Biochemist: Let's start with the two sequences.
Target, ribonuclease P protein component 1 from an unclassified Candidatus Heimdallarchaeota: MSRENSTKRKSRVWRILSSSLVGLEIEVIQSSSEDLVGVKGVIEEETSNLLGVLTKKKILWIPKLNQVFKIKITDGTTILVEGYLIKGTPETRVRKKIPNW
Starting binder, 92 residues: DEIFIFSSKSKEINDKISDGYSLKSRFDKDKLTLTLSLFDKNGKKLLEGSVPLPKEVFENNDPLIFNADPKSQKPGKPVKLNNGQEIILKKQ

Computed backbone of the complex, before any changes:
Amino acid sequence: MSRENSTKRKSRVWRILSSSLVGLEIEVIQSSSEDLVGVKGVIEEETSNLLGVLTKKKILWIPKLNQVFKIKITDGTTILVEGYLIKGTPETRVRKKIPNW
Amino acid sequence: DEIFIFSSKSKEINDKISDGYSLKSRFDKDKLTLTLSLFDKNGKKLLEGSVPLPKEVFENNDPLIFNADPKSQKPGKPVKLNNGQEIILKKQ
Repeated sequence: MSRENSTKRKSRVWRILSSSLVGLEIEVIQSSSEDLVGVKGVIEEETSNLLGVLTKKKILWIPKLNQVFKIKITDGTTILVEGYLIKGTPETRVRKKIPNW
Repeated sequence: DEIFIFSSKSKEINDKISDGYSLKSRFDKDKLTLTLSLFDKNGKKLLEGSVPLPKEVFENNDPLIFNADPKSQKPGKPVKLNNGQEIILKKQ
């Protein structure tokens, strides 16, 4: 049971990361720019290299490169991912060869 | 439940600072290893394990994926990687 549930959860994670990230809650937990650490909000817009994160005050445009993001998805799962791995558009990521789980 | 998706480009990545345990992952390009370390809220290292990785992981920057919850790790419990390898965390 737990193995099958873990496999389904991991597969869903890949589909989410291969799709548009708009609407996901995100936090910068590591960055080469210390001012960015702790930035948290909902992704409102996405480009190949940037995330537009809606904070309480305004949309902040955060580079994907050189960050580690914590992304919360709807089932409560947290994804810690280097921004390098989510660089590009959803269409580019969908076509990228990604290692199997 | 936390899912970690990292590449060998980073020297060190950690899930810093909750009111609890934290899990730090470190790729070492010179030793071709991945090390996972578990720390308590005071910064004391509780568990650690390492595994050698294929050279291709470092040459191609292949992403590695594992599922771990820092609060539920125990000595001897394997952390499974997406490439089929396991890391066994040992008491420090």
Where does the binder sit?

Structural biologist: On the target, the site centres on the strand from Gly76 to Glu82. Around it lie Val13, Leu17, Tyr84 and Leu85 from helices, Ile29, Gln30, Gln67 and Val68 from other strands, and Asn66, Pro99 and Trp101 from loops. The binder's first strand, residues 1 to 6, runs along that central strand, and backbone hydrogen bonds link the two. Everything here is computed, not measured: the complexes are predicted structures, and binding is judged from how well their interfaces score.

Biochemist: The first candidate carries D1Q and N61K. Asp1 shares a backbone hydrogen bond with the target's Thr78, while Asn61 has no steady contact. What happens?

Structural biologist: It is predicted to bind better, so both replacements are carried forward. Gln1 only grazes Gly76 and Thr77, and Lys61 still touches nothing steadily. Binder Pro63 gains Ile98 but loses Pro99, and Ile3 loses Trp101. These contacts don't explain the gain.

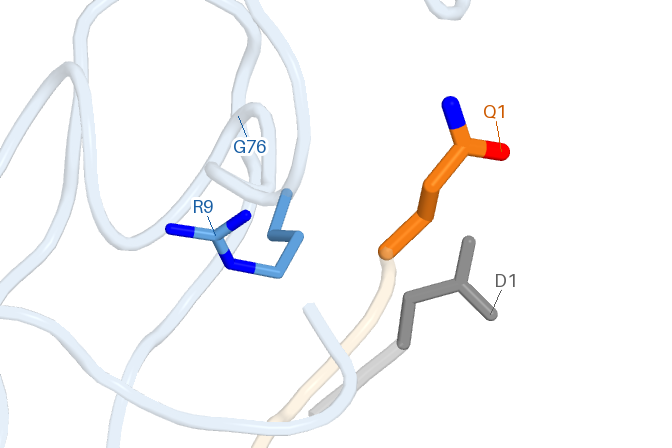
Close-up of D1Q near target residues Arg9 and Gly76, with the old side chain gray, the new one orange and the target blue. Here and below, any dashes link polar atoms that lie close in one sampled model; the text follows the consensus of the predictions, so the two can differ.

Biochemist: Next come Q1L and K11L, two leucines at positions that make only light contact, Gln1 with Gly76 and Thr77, Lys11 with Glu82.

Structural biologist: This candidate ranks far lower, and the best design so far stays. The model no longer places the binder dependably, so there are no new contacts to read. One possible factor is the loss of Lys11's positive charge near the acidic Glu82, but the two leucines can't be separated.

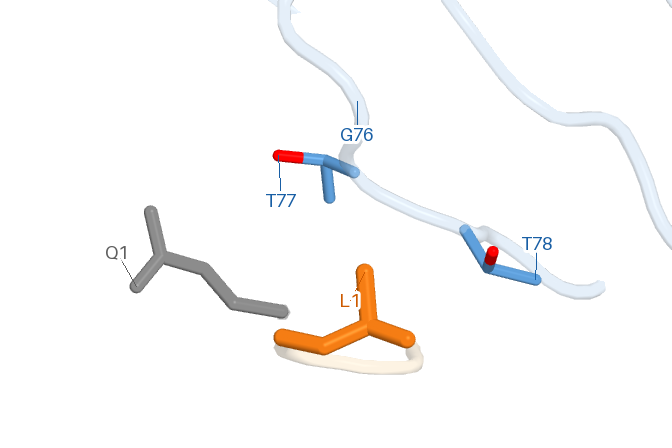
Close-up of Q1L with target residues Gly76, Thr77 and Thr78.

Biochemist: Now F4I with E12D. Phe4 packs against Val13 and Thr77 and pairs through its backbone with Thr78 and Leu80. Glu12 reaches Gln30 through a backbone hydrogen bond.

Structural biologist: Together they are expected to hurt badly, and neither is kept. Again there is no trustworthy pose. Isoleucine lacks phenylalanine's aromatic ring, which may matter at position 4, though E12D could share the blame.

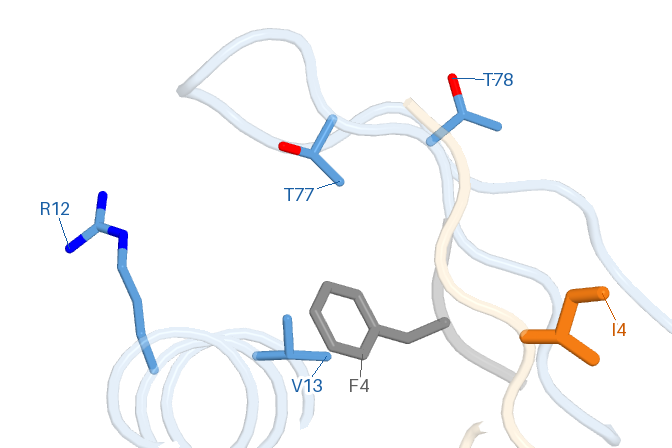
Close-up of F4I with target residues Arg12, Val13, Thr77 and Thr78.

Biochemist: What if position 4 stays aromatic but grows? F4W comes with P63A, and Pro63 packs on Leu85 and Ile98.

Structural biologist: Predicted affinity is lower, so the best design so far is unchanged. The placement is too uncertain to show new contacts. Tryptophan may be too bulky here, and alanine offers less surface than proline; the pair doesn't tell us which matters.

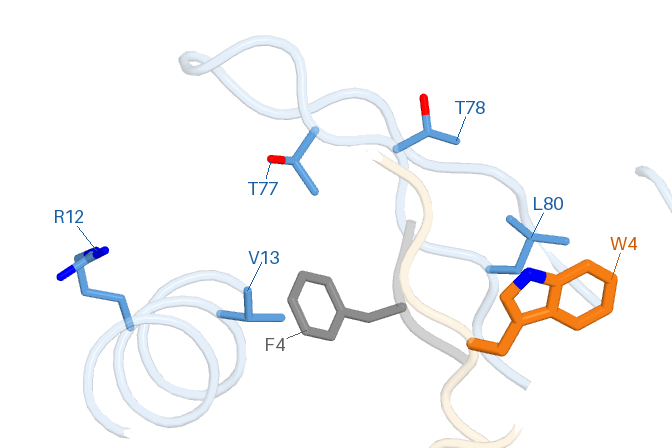
Close-up of F4W with target residues Arg12, Val13, Thr77, Thr78 and Leu80.

Biochemist: Another candidate has Q1D, which restores the original aspartate, and F4M, a flexible, nonpolar side chain in place of Phe4.

Structural biologist: It is predicted to bind far worse, and both are dropped. The model has no reliable pose for it. Methionine is nonpolar but not aromatic, so a missing ring is again a plausible factor, with Q1D as a second suspect.

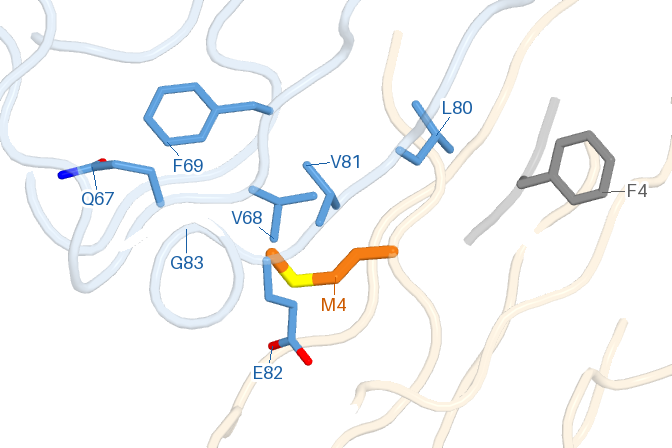
Close-up of F4M, laid onto the earlier design's pose, with target residues Gln67 to Gly83 around it.

Biochemist: Then I5V and S8A, both small trims. Ile5 packs on Leu80, and Ser8 makes a backbone hydrogen bond to Glu82.

Structural biologist: The candidate ranks level with the best design so far, which stays in place. Val5 only brushes Leu80, and Ala8 has no steady contact. Valine is one carbon smaller, which fits the lighter touch, yet the predicted binding hardly moves.

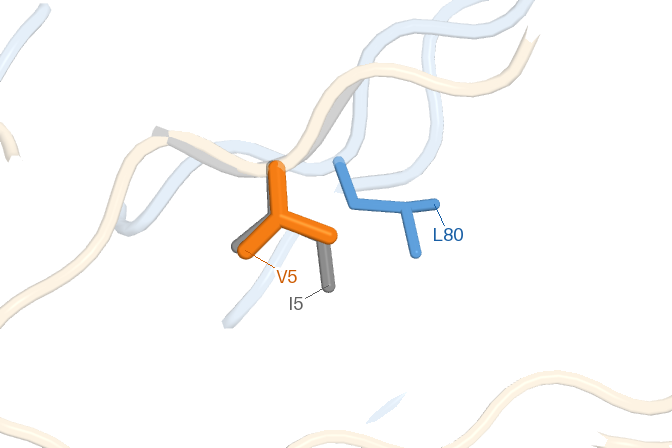
Close-up of I5V with target residue Leu80.

Biochemist: F4L arrives with K9M. Phe4 has the contacts we described, and Lys9 packs on Tyr84.

Structural biologist: Predicted affinity is much lower, and neither replacement is kept. The pose is unreliable once more. Leucine is oily but has no ring, while methionine removes a positive charge; either change could contribute.

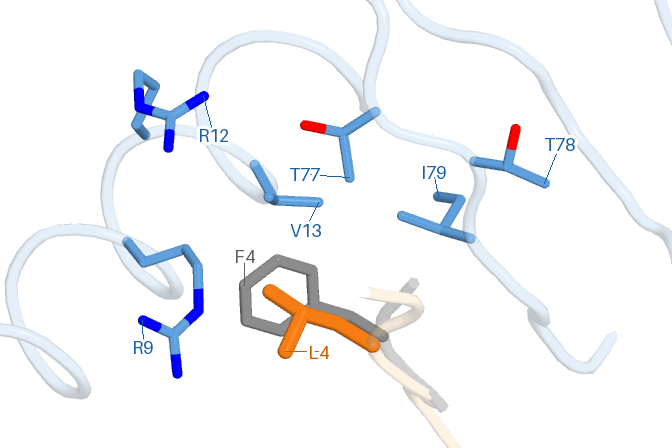
Close-up of F4L with target residues Arg9, Arg12, Val13, Thr77, Thr78 and Ile79.

Biochemist: E2H and D15A remove two acidic side chains. Glu2 pairs with Thr78 through its backbone. Asp15 forms a salt bridge with the target's Lys70 and packs on Leu80.

Structural biologist: Even without that salt bridge, this candidate is predicted to bind better, and both replacements join the best design so far. His2 packs on Thr78 and Leu80, while Ala15 lightly touches Ile29 and Leu80. Histidine's ring may supply useful packing, but the two effects aren't separated.

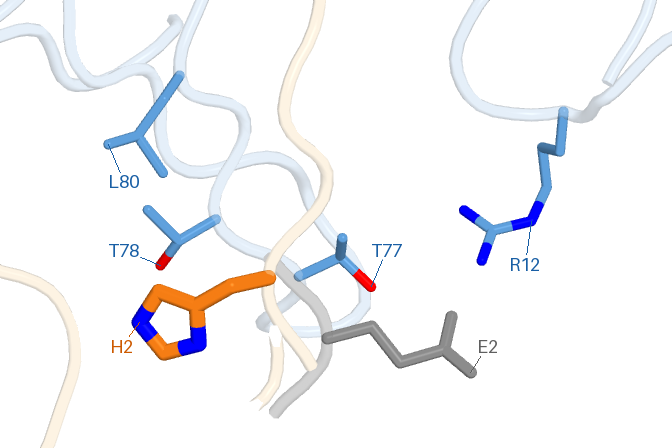
Close-up of E2H with target residues Arg12, Thr77, Thr78 and Leu80.

Biochemist: F6P and N82Q next. Phe6 lightly touches Glu82, and Asn82 packs on Trp101.

Structural biologist: They are expected to hurt badly, so the design reverts. Pro6 still grazes Glu82 and Gln82 still packs on Trp101, but binder Ile65 loses Trp101. Proline lacks the backbone N–H that strands use for pairing, so F6P may disturb the first strand.

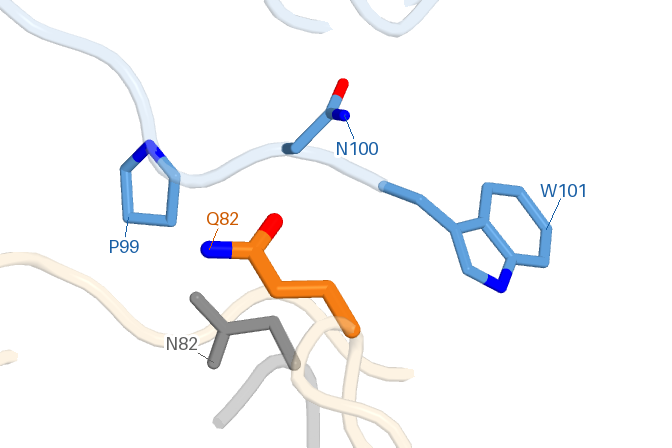
Close-up of N82Q with target residues Pro99, Asn100 and Trp101.

Biochemist: I3T and A15N add polarity. Ile3 packs on Val13 and Thr77 and pairs with Thr78 and Leu80 through its backbone; Ala15 just touches Ile29 and Leu80.

Structural biologist: There is no real change in predicted binding, and neither is adopted. The pose shifts: Thr3 only skims Thr78 and Leu80, Gln1 loses its backbone bond with Thr78, and Asn15 gains a hydrogen bond to Lys70 and packs on Leu80. Losses at one position may be offset by gains at the other.

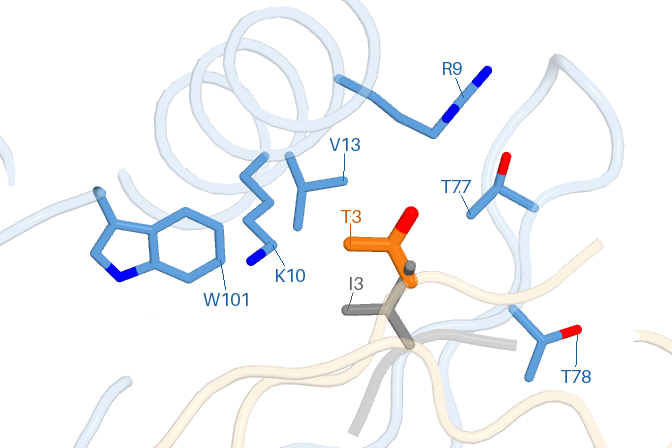
Close-up of I3T with target residues Arg9, Lys10, Val13, Thr77, Thr78 and Trp101.

Biochemist: I5V and S8A return, now on a best design that includes His2 and Ala15. Here Ile5 packs on Ile79 and Val81 and pairs through its backbone with Leu80 and Glu82. Ser8 has no steady contact.

Structural biologist: This time the pair is expected to help, and it is carried forward. Val5 keeps both backbone partners and packs on Val81 and Trp101; Ala8 still touches nothing steadily. A small nonpolar side chain seems to suit position 5, though the value of the pair evidently depends on the rest of the design.

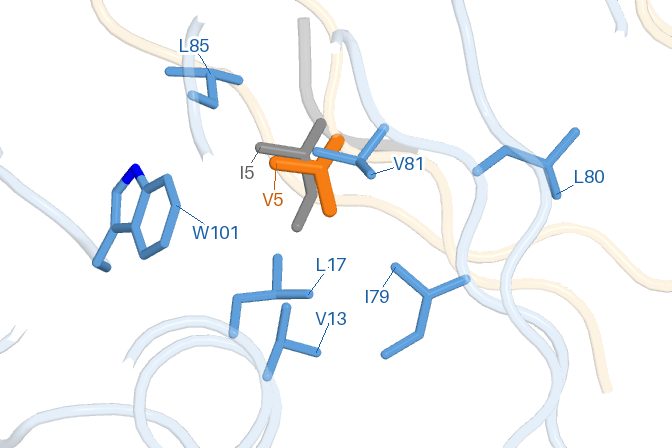
Close-up of I5V with target residues Val13, Leu17, Ile79, Leu80, Val81, Leu85 and Trp101.

Biochemist: A triple: K9Y, S10H and K16P. Lys9 packs on Tyr84, Ser10 hydrogen-bonds to Glu82, and Lys16 makes a backbone hydrogen bond to Lys70.

Structural biologist: It ranks higher, and all three are kept. Tyr9 packs on Asn66 and Tyr84 and hydrogen-bonds to Asn66. His10 keeps the bonds to Glu82 and adds packing on Asn66 and Val68. Pro16 gives up the Lys70 bond and packs on Ile29. Rings that also carry polar groups plausibly suit this mixed patch, but no single replacement can claim the gain.

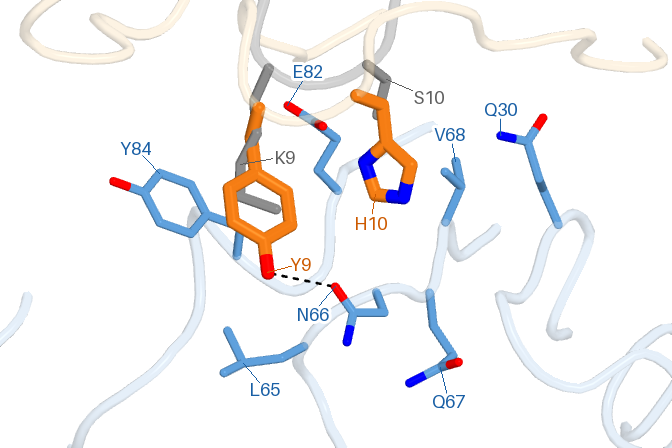
Close-up of S10H and K9Y with target residues Gln30, Leu65, Asn66, Gln67, Val68, Glu82 and Tyr84.

Biochemist: Another triple: I3N, V5F and I13T. Ile3 packs on Val13, Val5 on Leu17 and Val81, and Ile13 on Val68 and Glu82. Residues 3 and 5 also pair through their backbones with the target strand.

Structural biologist: Predicted affinity falls far below the best design so far, so none is kept. The model can't settle on a pose. Two nonpolar side chains become polar beside largely oily neighbours, and a bulky ring replaces valine; any of these could be at fault.

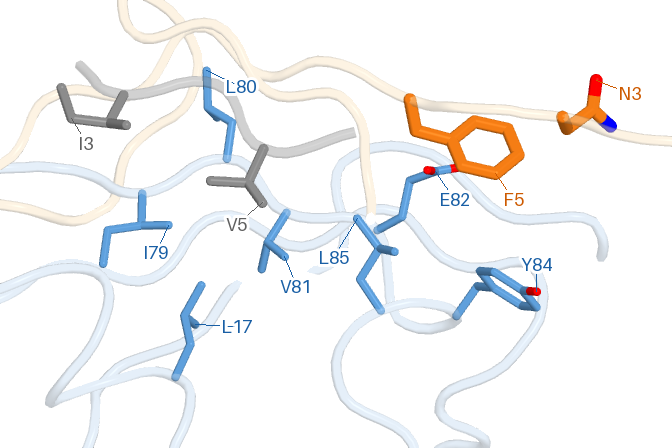
Close-up of V5F and I3N, laid onto the earlier design's pose, with target residues Leu17, Ile79 to Glu82, Tyr84 and Leu85.

Biochemist: E12F and I65M? Glu12 has its backbone bond to Gln30, and Ile65 packs on Trp101.

Structural biologist: The two designs come out about even, and the existing one stays. Phe12 keeps the Gln30 bond, as a backbone contact can survive a new side chain. Met65 packs on Val13 instead of Trp101, one nonpolar contact exchanged for another.

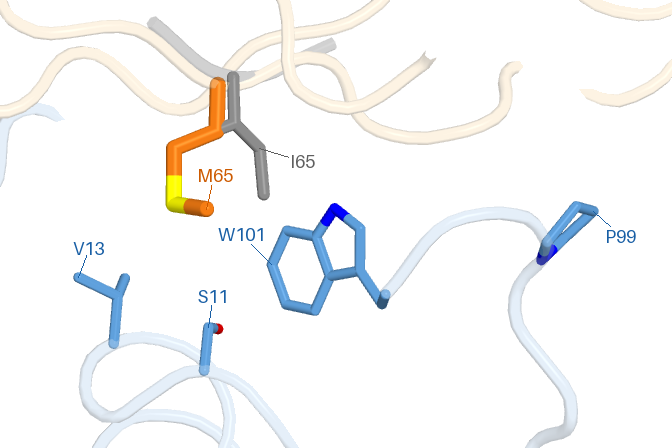
Close-up of I65M with target residues Ser11, Val13, Pro99 and Trp101.

Biochemist: F4P and F66L now. Phe4 packs on Leu80, and Phe66 has no steady target contact.

Structural biologist: The candidate is predicted to bind far worse and is set aside. Pro4 barely reaches Leu80, and Leu66 still touches nothing steadily. Contacts also vanish from His2 to Thr78, Val5 to Leu17 and Tyr9 to Asn66, while Asp62 gains Pro99. As at position 6, proline may interfere with strand pairing.

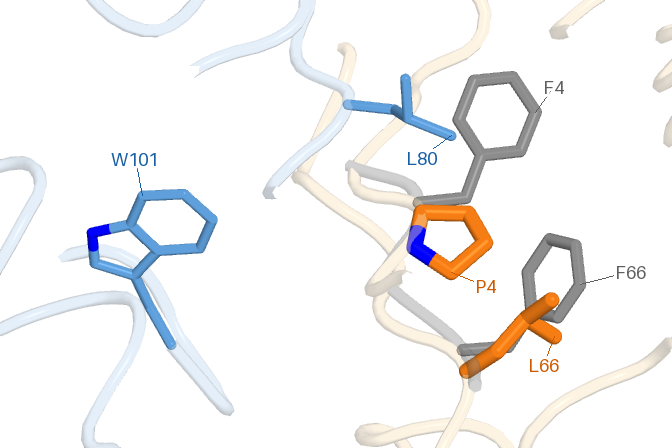
Close-up of F4P and F66L with target residues Leu80 and Trp101.

Biochemist: And F4L again, with K61E? Phe4 packs on Leu80 and Lys61 on Tyr84.

Structural biologist: It ranks lower, so neither is adopted. Leu4 still packs on Leu80, and Glu61 keeps Tyr84 and adds a hydrogen bond to it. Tyr9, however, loses Asn66. That loss may contribute, but the contacts explain the result only in part.

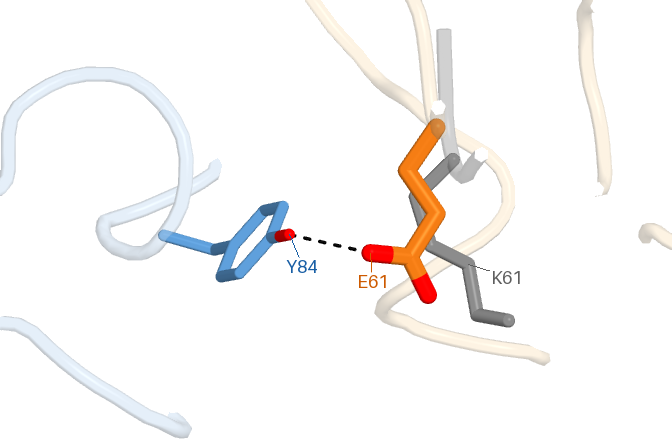
Close-up of K61E with target residue Tyr84.

Biochemist: So which design finishes on top?

Structural biologist: The one that gained K9Y, S10H and K16P, on top of D1Q, N61K, E2H, D15A, I5V and S8A. It is predicted to bind far better than the start.
Final binder: QHIFVFSAYHKEINAPISDGYSLKSRFDKDKLTLTLSLFDKNGKKLLEGSVPLPKEVFENKDPLIFNADPKSQKPGKPVKLNNGQEIILKKQ

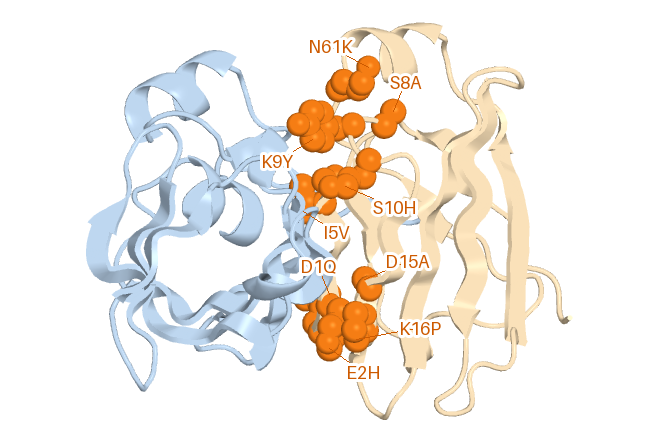
The whole final complex, with the target pale blue, the binder pale orange and the side chains that differ from the start shown as orange spheres.

Biochemist: What does this target want from a binder?

Structural biologist: The predictions favor a first strand that pairs with Thr78, Leu80 and Glu82. Position 4 is the clearest case for leaving a residue alone: isoleucine, tryptophan, methionine, leucine and proline all rank below phenylalanine, though always alongside another replacement. Position 5 favors a small nonpolar side chain such as valine. Position 3 suits isoleucine; threonine appears tolerable in one pairing, while asparagine appears only in a failed triple.

In the loop that follows, tyrosine at 9 and histidine at 10 are favored as a set with proline at 16, facing Asn66, Val68, Glu82 and Tyr84. Isoleucine at 13 covers Val68, and a nonpolar residue at 65, isoleucine or methionine, suits the area near Trp101 and Val13. Position 12 seems to matter mainly through its backbone bond to Gln30, so its side chain may be freer, although E12D sits in a failed pair.

What to avoid, with the same caution about combined edits, is proline within the first strand, leucine at positions 1 and 11 together, and polar replacements at 3 and 13 combined with a bulky ring at 5. Nor is a salt bridge always worth protecting: the design that loses Asp15's link to Lys70 still ranks higher.